The target is a CENP-V/GFA domain-containing protein, or possibly one domain of it: MADSNPKVTCQCGAVSFHASRPKPLAKYVCHCSECRKQSSSAFGTSAIFPAKGMWPLPDDVRSKLGVWTRISDKGTTLECYFCNECGVRVLHRPLLPDGTPKPTLTVKGGALEGFTLEGARHIWTKSAVMPVPEGSWPESPEGSDVELVEE

The starting design is a 73-residue minibinder: QGEEEEEEYEEEEYLMMDMAYFLKEYAENPEKADEYDRELYKEFAEYFEEYVENNGSDNPEFLEVLELIRRRR

Predicted structure:
Amino acid sequence: MADSNPKVTCQCGAVSFHASRPKPLAKYVCHCSECRKQSSSAFGTSAIFPAKGMWPLPDDVRSKLGVWTRISDKGTTLECYFCNECGVRVLHRPLLPDGTPKPTLTVKGGALEGFTLEGARHIWTKSAVMPVPEGSWPESPEGSDVELVEE
Amino acid sequence: QGEEEEEEYEEEEYLMMDMAYFLKEYAENPEKADEYDRELYKEFAEYFEEYVENNGSDNPEFLEVLELIRRRR
């Protein structure tokens, strides 16, 4: 049951809920400037989960979240949920341009119990502010040819 | 050569790559799926097929997964 799935929690503990699966569908380390800003860090981290079984959130959890909404250049709406008490960003909910919710949710990696970078895909690496390790993907050899472009 | 222009990646493409991975793993290992994953597969397979058909993707991985889900039907 969902009770054994990892928890998503904010810093102060007011927001807590279980993810929809024991493991995410995918994990990302995003080096884009938006992700650096939203995390106040060198990169953002994300774990992708199905919305089924997680959305809508229970009322007592949802009431503790604020939302900041932005629209991408392509017209995709992104609802960015954060704890009203401590400010921690925990969940992003993408909507298609016609307003239809996508069938997945993005849990921010730092809020996810047990989150690790193992198997994470590094994206937007040309904007990275650090060397990006090769072999971070599970099927890539560790320490393989580092193709960080320093040209 | 620092003028790497800011590229706008299709957020939908990332979603579809994640979905394709799940659908392929399910199709290749259905005995490992619980009831939740079986129901999720149905939902994701329908969404994925509609996306590929409507957008005319020539991505080889997407076409491979589309073939797999059609064979399971």
């Amino acid at each position: 049951m969902a009770d054994s799935n990892p928890k998503v929690t904010c810093q102060c503990g007011a927001v807590s809920f279980h993810a929809s699966r024991p493991k995410p569908l995918a994990k990302y380390v995003c080096h884009c400037s938006e992700c650096r800003k939203q995390s106040s860090s060198a990169f953002g981290t994300s774990a992708i989960f199905p919305a089924k079984g997680m959305w809508p959130l229970p009322d007592d959890v949802r009431s503790k979240l604020g939302v900041w909404t932005r629209i991408s250049d392509k017209g995709t709406t992104l609802e960015c949920y954060f704890c009203n008490e401590c400010g921690v960003r925990v969940l992003h909910r993408p909507l298609l341009p016609d307003g239809t919710p996508k069938p997945t949710l993005t849990v921010k990696g730092g809020a996810l119990e047990g989150f690790t970078l193992e198997g994470a895909r590094h994206i937007w690496t040309k904007s990275a502010v650090m060397p990006v390790p090769e072999g971070s993907w599970p099927e890539s050899p560790e320490g393989s040819d580092v193709e960080l472009v320093e040209e | 050569q620092g003028e790497e222009e800011e590229e706008e990646y299709e957020e939908e493409e990332y979603l579809m790559m994640d979905m394709a991975y799940f659908l392929k793993e399910y199709a290749e290992n259905p005995e490992k799926a619980d009831e939740y994953d079986r129901e999720l597969y149905k939902e994701f397979a329908e969404y994925f097929e509609e996306y590929v058909e409507n957008n005319g993707s020539d991505n080889p991985e997407f076409l491979e997964v589309l073939e797999l889900i059609r064979r399971r039907r």

The site centers on a largely nonpolar patch of target residues, including Leu25, Ala26, Tyr28, Pro50 and Pro103, bordered by the basic Arg21, Lys52 and Lys102. The binder meets it with two helices, preceded by a glutamate-rich loop. All structures here are computed, and every effect on binding is a prediction drawn from them, with nothing measured. Each variant is built on and compared with the best design so far.

Asp58Lys reverses the charge of a binder loop residue that has no steady contact with the target. The change is computed to be unfavorable. Lys58 also stays clear of the target, while the pose shifts and binder Glu12 and Tyr47 pack against target Lys102. These contacts do not explain the loss.

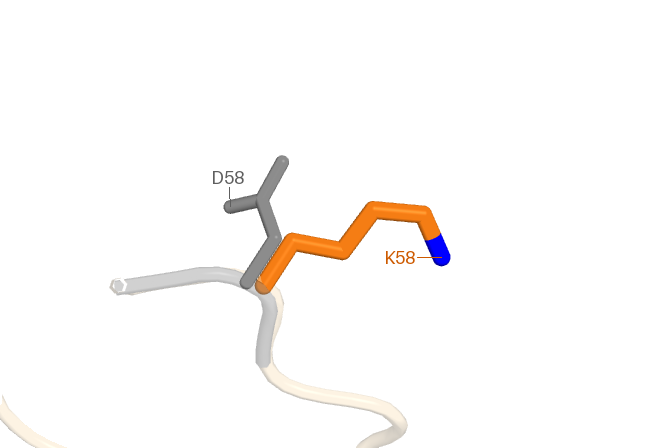
Asp58Lys, with the old binder overlaid on the new pose and no target residue near enough to draw; close-ups show old side chains in gray, new ones in orange and target residues in blue. In every panel, a dashed line is a polar contact in that particular model; only those that persist from model to model count as bonds in the text.

Gln1Glu+Phe44Asn alters the binder's first residue, which has no steady contact, and a helix 2 ring that rests on target Leu25, Pro50 and Pro103. Predicted affinity decreases sharply, and the complex can no longer be modeled reliably. A small polar amide is probably a poor substitute on this nonpolar surface, although the two changes are not separated.

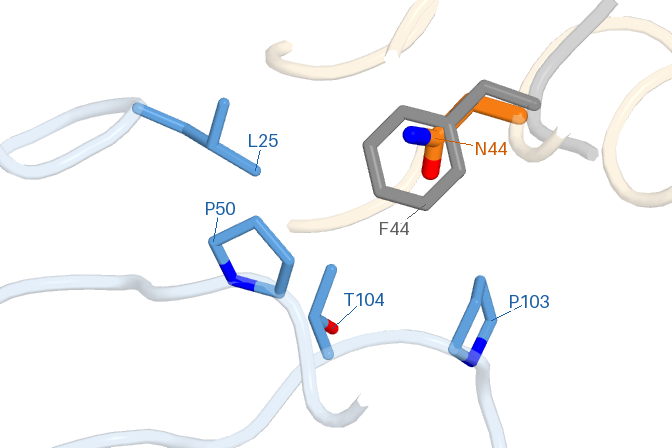
Phe44Asn beside target Leu25, Pro50, Pro103 and Thr104.

Leu15Glu puts a charge in helix 1, where leucine packs against target Thr104. Predicted affinity is about the same, and the change is not kept. In a shifted pose, Glu15 forms a salt bridge with target Lys102, which may offset the lost packing.

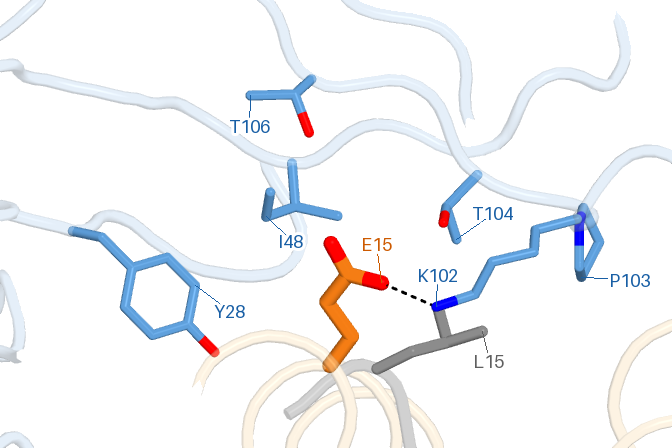
Leu15Glu with target Tyr28, Lys102 and Thr104.

Asp18Phe+Tyr36Met changes both helices. Binder Asp18 lies against target Ala26 and Tyr28 and hydrogen-bonds to the latter; binder Tyr36 lies against target Ser20, Arg21 and Lys52 and hydrogen-bonds to the Lys52 backbone. The result is a large predicted loss, with no dependable pose. Neither new side chain can make those hydrogen bonds, so either change could be responsible.

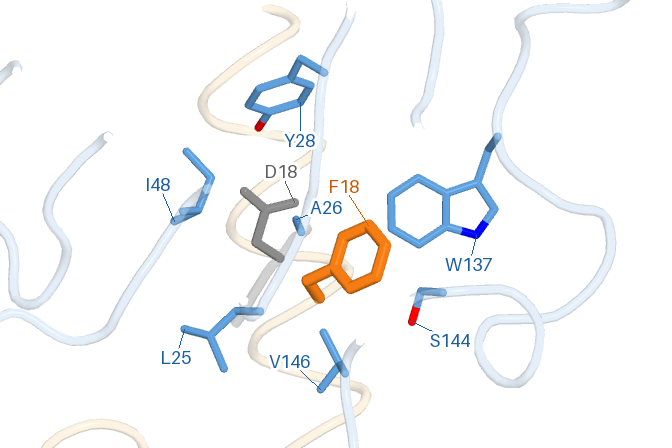
Asp18Phe near target Leu25, Ala26 and Tyr28.

Leu40Ile swaps in an isomer at a helix 2 position touching target Pro50 and Lys52. The change is computed to be neutral and is not carried forward. Ile40 keeps the same partners, suggesting that either aliphatic shape fits.

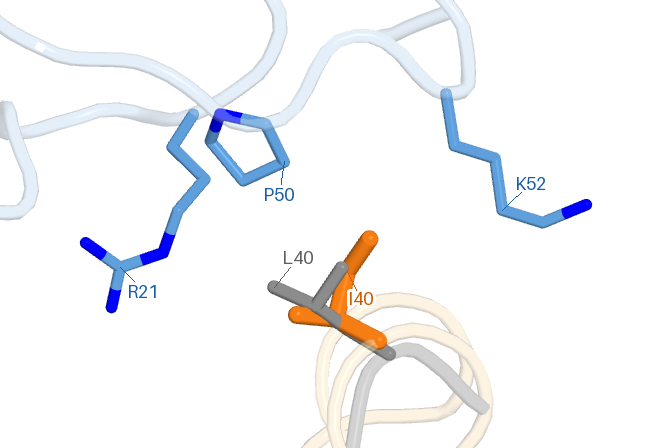
Leu40Ile with target Arg21, Pro50 and Lys52.

Glu12Asp shortens the helix 1 side chain that forms a salt bridge with target Lys102. Predicted affinity increases, and this variant becomes the best design so far. The bridge survives as the pose shifts; binder Met19 gains packing on target Pro103, while binder Asp18 loses it on target Ala26. The shorter acid may hold the same charge pair with the helix better seated.

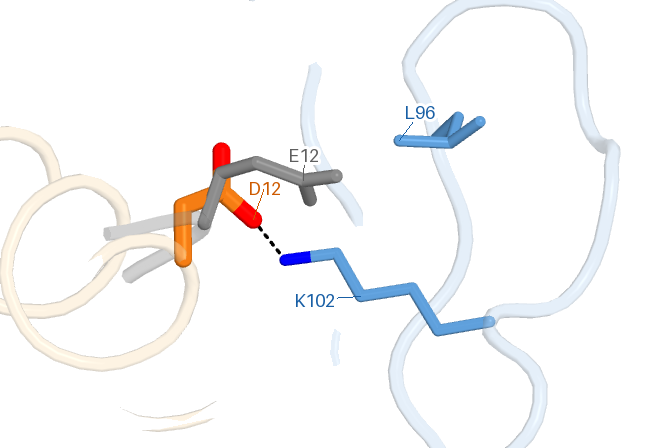
Glu12Asp beside target Leu96 and Lys102.

Tyr47Ala, made on the Glu12Asp design, removes a helix 2 ring that leans on target Pro103. This gives a predicted loss. Ala47 makes no steady contact, and in the shifted pose binder Leu40 loses its packing on target Lys52. Aromatic rings stack well on proline, and a methyl group probably cannot reach it.

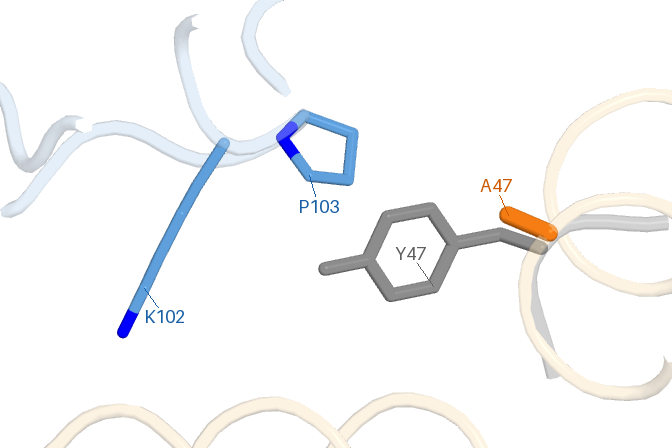
Tyr47Ala near target Lys102 and Pro103.

Met19Trp+Asp37Trp replaces a helix 1 residue touching target Pro103 and a helix 2 acid paired with target Arg21. The combination is computed to be strongly unfavorable. No reliable pose emerges; crowding by the indole rings and removal of the salt bridge are both plausible causes.

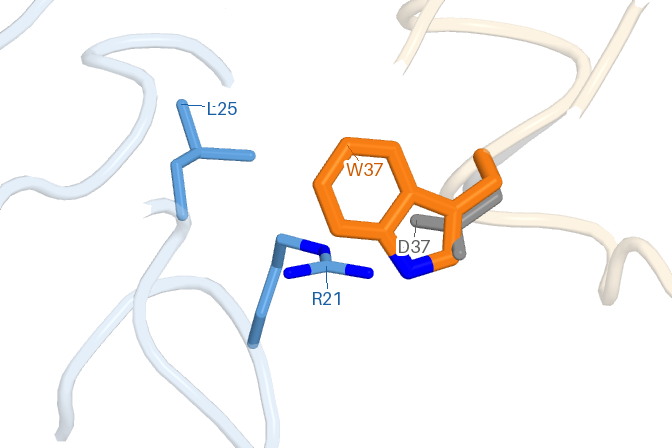
Asp37Trp overlaid on the earlier design's pose, with target Arg21 and Leu25.

Glu10Ser removes a charge from the binder's leading loop, at a position with no steady contact in the best design so far. Predicted affinity decreases markedly. Ser10 finds no partner either, but the pose shifts and binder Asp18 stops packing on target Tyr28. Local contacts give no explanation, though a longer-range attraction to basic target residues may be involved.

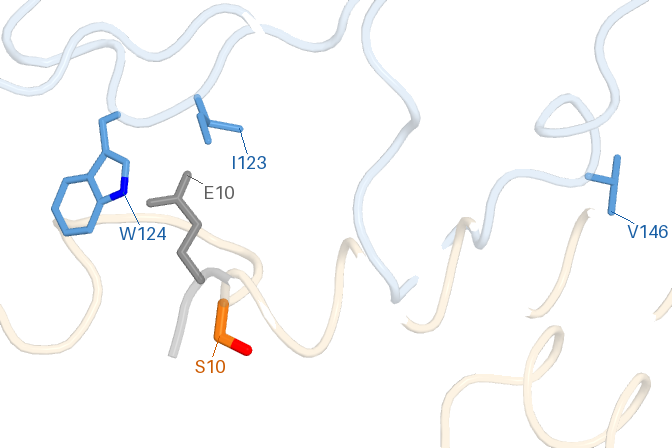
Glu10Ser with target Ile123, Trp124 and Val146.

Phe44Tyr adds a hydroxyl to the binder ring seated on target Leu25, Pro50 and Pro103. A large predicted loss follows. The binder adopts a different pose, in which Tyr44 hydrogen-bonds to the target Leu25 backbone in place of the former packing. Together with the variant containing Phe44Asn, this suggests that the patch accommodates polar groups poorly.

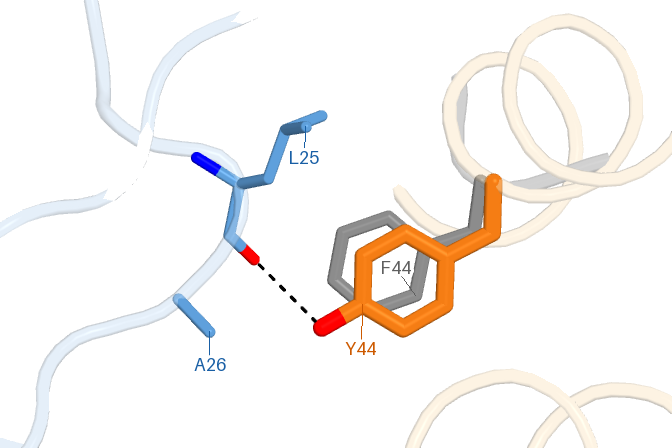
Phe44Tyr near target Leu25 and Ala26, with the old binder overlaid on the new pose.

Tyr9Phe takes the hydroxyl off a binder loop residue without steady contacts. Predicted affinity is essentially unchanged, and tyrosine is retained. The pose shifts and Phe9 only grazes target Lys102, so the hydroxyl appears to matter little at this stage.

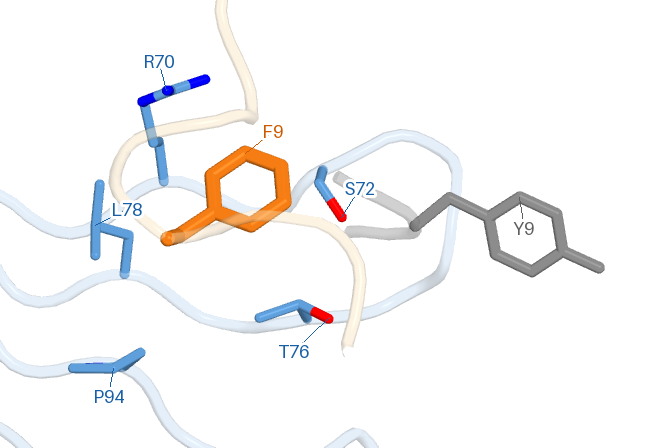
Tyr9Phe with target Arg70, Leu78 and Pro94, and the old binder overlaid on the new pose.

Leu40Tyr enlarges the binder side chain lying against target Pro50 and Lys52. The change is computed to be highly unfavorable. Tyr40 keeps only Pro50, and binder Met19, Phe22 and Tyr36 lose packing on target Pro103, Leu25 and Ser20, respectively, although binder Glu8 gains a salt bridge to target Arg70. Since isoleucine is tolerated, the ring's bulk probably displaces the helices.

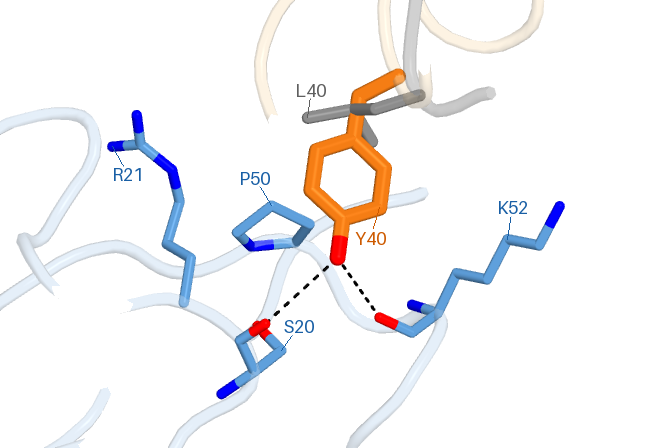
Leu40Tyr among target Ser20, Arg21, Pro50 and Lys52.

Glu3Lys+Glu43Val removes two peripheral binder acids: Glu3 in the loop brushes target Glu34, and Glu43 in helix 2 brushes target Lys52 and Pro103. The pair produces a large predicted loss. Lys3 now skims target Asp73 and Val43 skims Pro103, while the shifted pose costs binder Asp18, Met19 and Phe22 their packing on target Tyr28, Pro103 and Leu25. Reduced negative charge may suit the basic rim less well, but neither change is isolated.

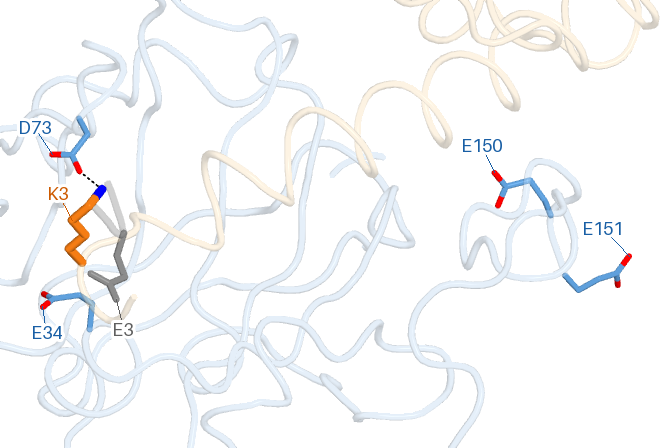
Glu3Lys near target Glu34 and Asp73.

Asp18Ser shrinks the helix 1 residue that packs on and hydrogen-bonds to target Tyr28. There is no clear predicted gain or loss, and aspartate stays. Ser18 instead touches target Leu25 and hydrogen-bonds to its backbone, and as the pose shifts, binder Glu11 takes over the salt bridge to target Lys102 from Asp12. A small polar residue can apparently find an alternative partner here.

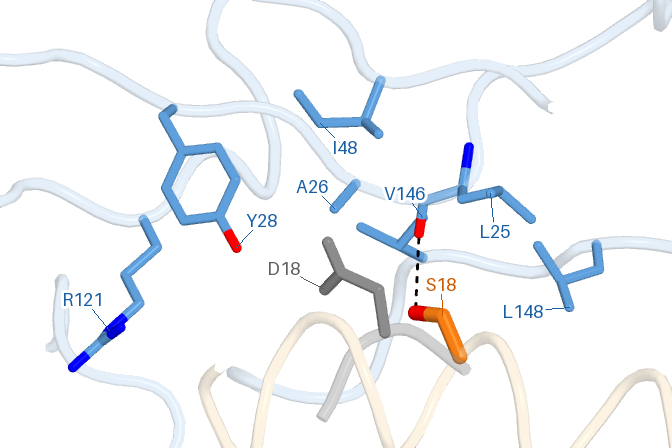
Asp18Ser with target Leu25, Ala26 and Tyr28.

Glu5Gly+Glu6Gly removes two side chains from the binder's leading loop; Glu5 has no steady contact and Glu6 only brushes target Trp124. The pair is computed to be favorable and joins Glu12Asp in the best design so far. The glycines lie lightly against target Cys32 and its neighbors. The pose shifts, adding a backbone hydrogen bond between binder Tyr9 and target Lys102, and packing of binder Tyr14 on target Trp137 and binder Asp18 on target Ala26. Flexibility, or less charge near target Glu34, may let the loop settle, but the credit cannot be divided between the glycines.

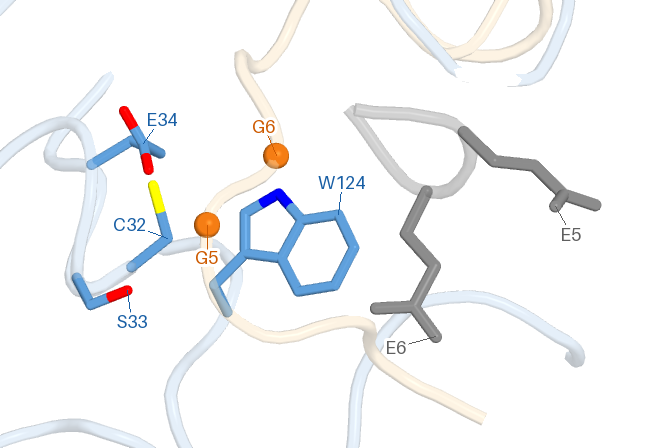
Glu5Gly+Glu6Gly beside target Cys32, Ser33, Glu34 and Trp124, with the old binder overlaid on the new pose.

Glu10Thr+Asn59Pro is made on this glycine-containing design, where binder Glu10 now forms a salt bridge with target Arg70 and loop residue Asn59 has no steady contact. Predicted affinity decreases steeply. Thr10 merely grazes target Lys74, Pro59 remains off the interface, and the recently gained contacts of binder Tyr9 and Tyr14 disappear. The missing salt bridge is a likely cause, though proline could also distort its loop.

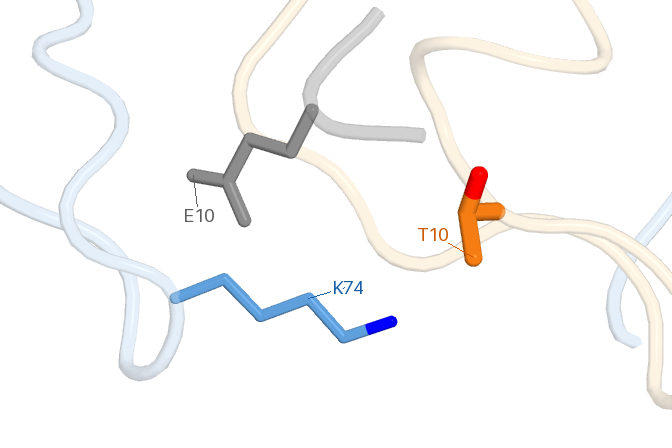
Glu10Thr near target Lys74, with the old binder overlaid on the new pose.

Asp18Tyr replaces a binder acid that now packs on target Ala26 and Tyr28, hydrogen-bonds to Tyr28 and pairs with target Arg121. The outcome is a large predicted loss. Tyr18 packs on target Ala26, Tyr28 and Pro141 but makes neither polar bond, and binder Tyr9, Tyr14 and Phe22 lose contacts. Serine is tolerated on the earlier design while both aromatic variants fare badly, so bulk probably matters more than the missing charge.

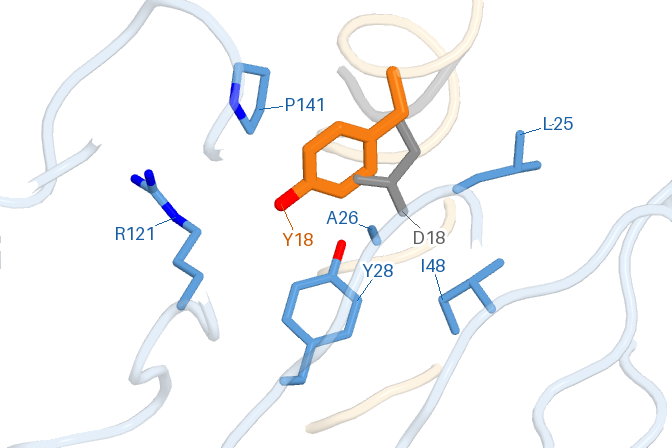
Asp18Tyr with target Ala26, Tyr28, Arg121 and Pro141.

Glu10Thr+Ser57Ile combines replacement of the acid bridging to target Arg70 with a change at a binder loop position that has no steady contact. It is computed to be very unfavorable. Neither new residue holds a contact, the backbone bond of binder Tyr9 is lost, and binder Asp18 no longer packs on target Ala26 or Tyr28. Every variant lacking Glu10 fares badly, pointing to that acid, although threonine is never tested alone.

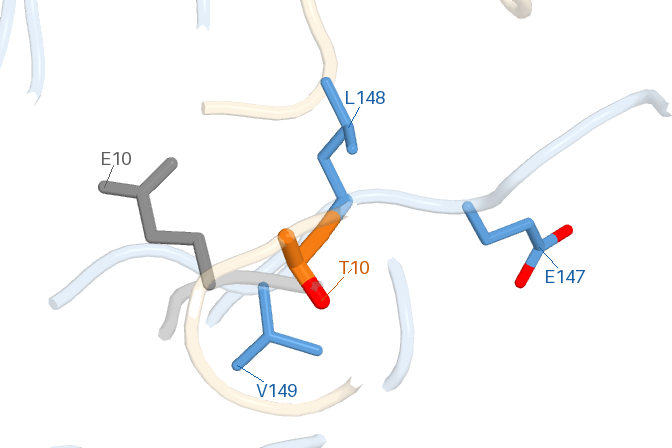
Glu10Thr near target Glu147, Leu148 and Val149, with the old binder overlaid on the new pose.

The best design overall is Glu5Gly+Glu6Gly+Glu12Asp, with a large predicted gain over the start and a confidently modeled interface. Its sequence is: QGEEGGEEYEEDEYLMMDMAYFLKEYAENPEKADEYDRELYKEFAEYFEEYVENNGSDNPEFLEVLELIRRRR

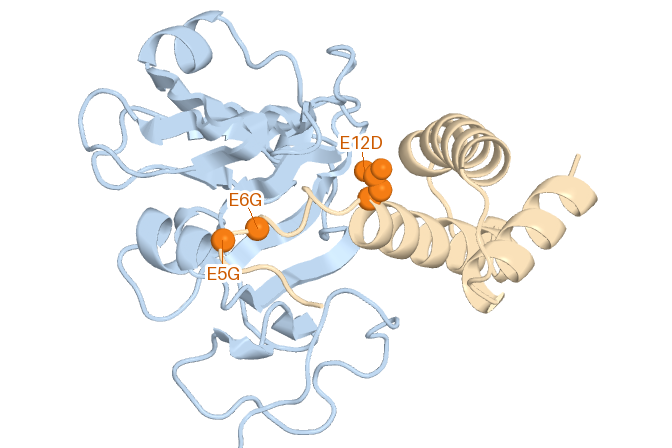
The final complex, with the target in pale blue, the binder in pale orange and the side chains that differ from the start as orange spheres.

The predictions favor a nonpolar center on helix 2: phenylalanine at binder position 44 against target Leu25, Pro50 and Pro103, leucine or isoleucine at 40, and a ring at 47 over target Pro103. Binder Tyr14, Met19, Phe22 and Tyr36 extend the modeled packing, though none is tested alone. Position 18, beside target Tyr28, suits a small polar side chain, while position 15 accepts leucine or glutamate.

Around this center, the models favor binder acids facing target bases: Glu10 at Arg70, the short Asp12 at Lys102 and, on weaker evidence, Asp37 at Arg21. Glycines at 5 and 6 are preferred as a pair. They disfavor aromatic bulk at 18 or 40, polar groups at 44, trimming 47 to alanine and removing the acid at 10, even in a pose where it has no steady partner.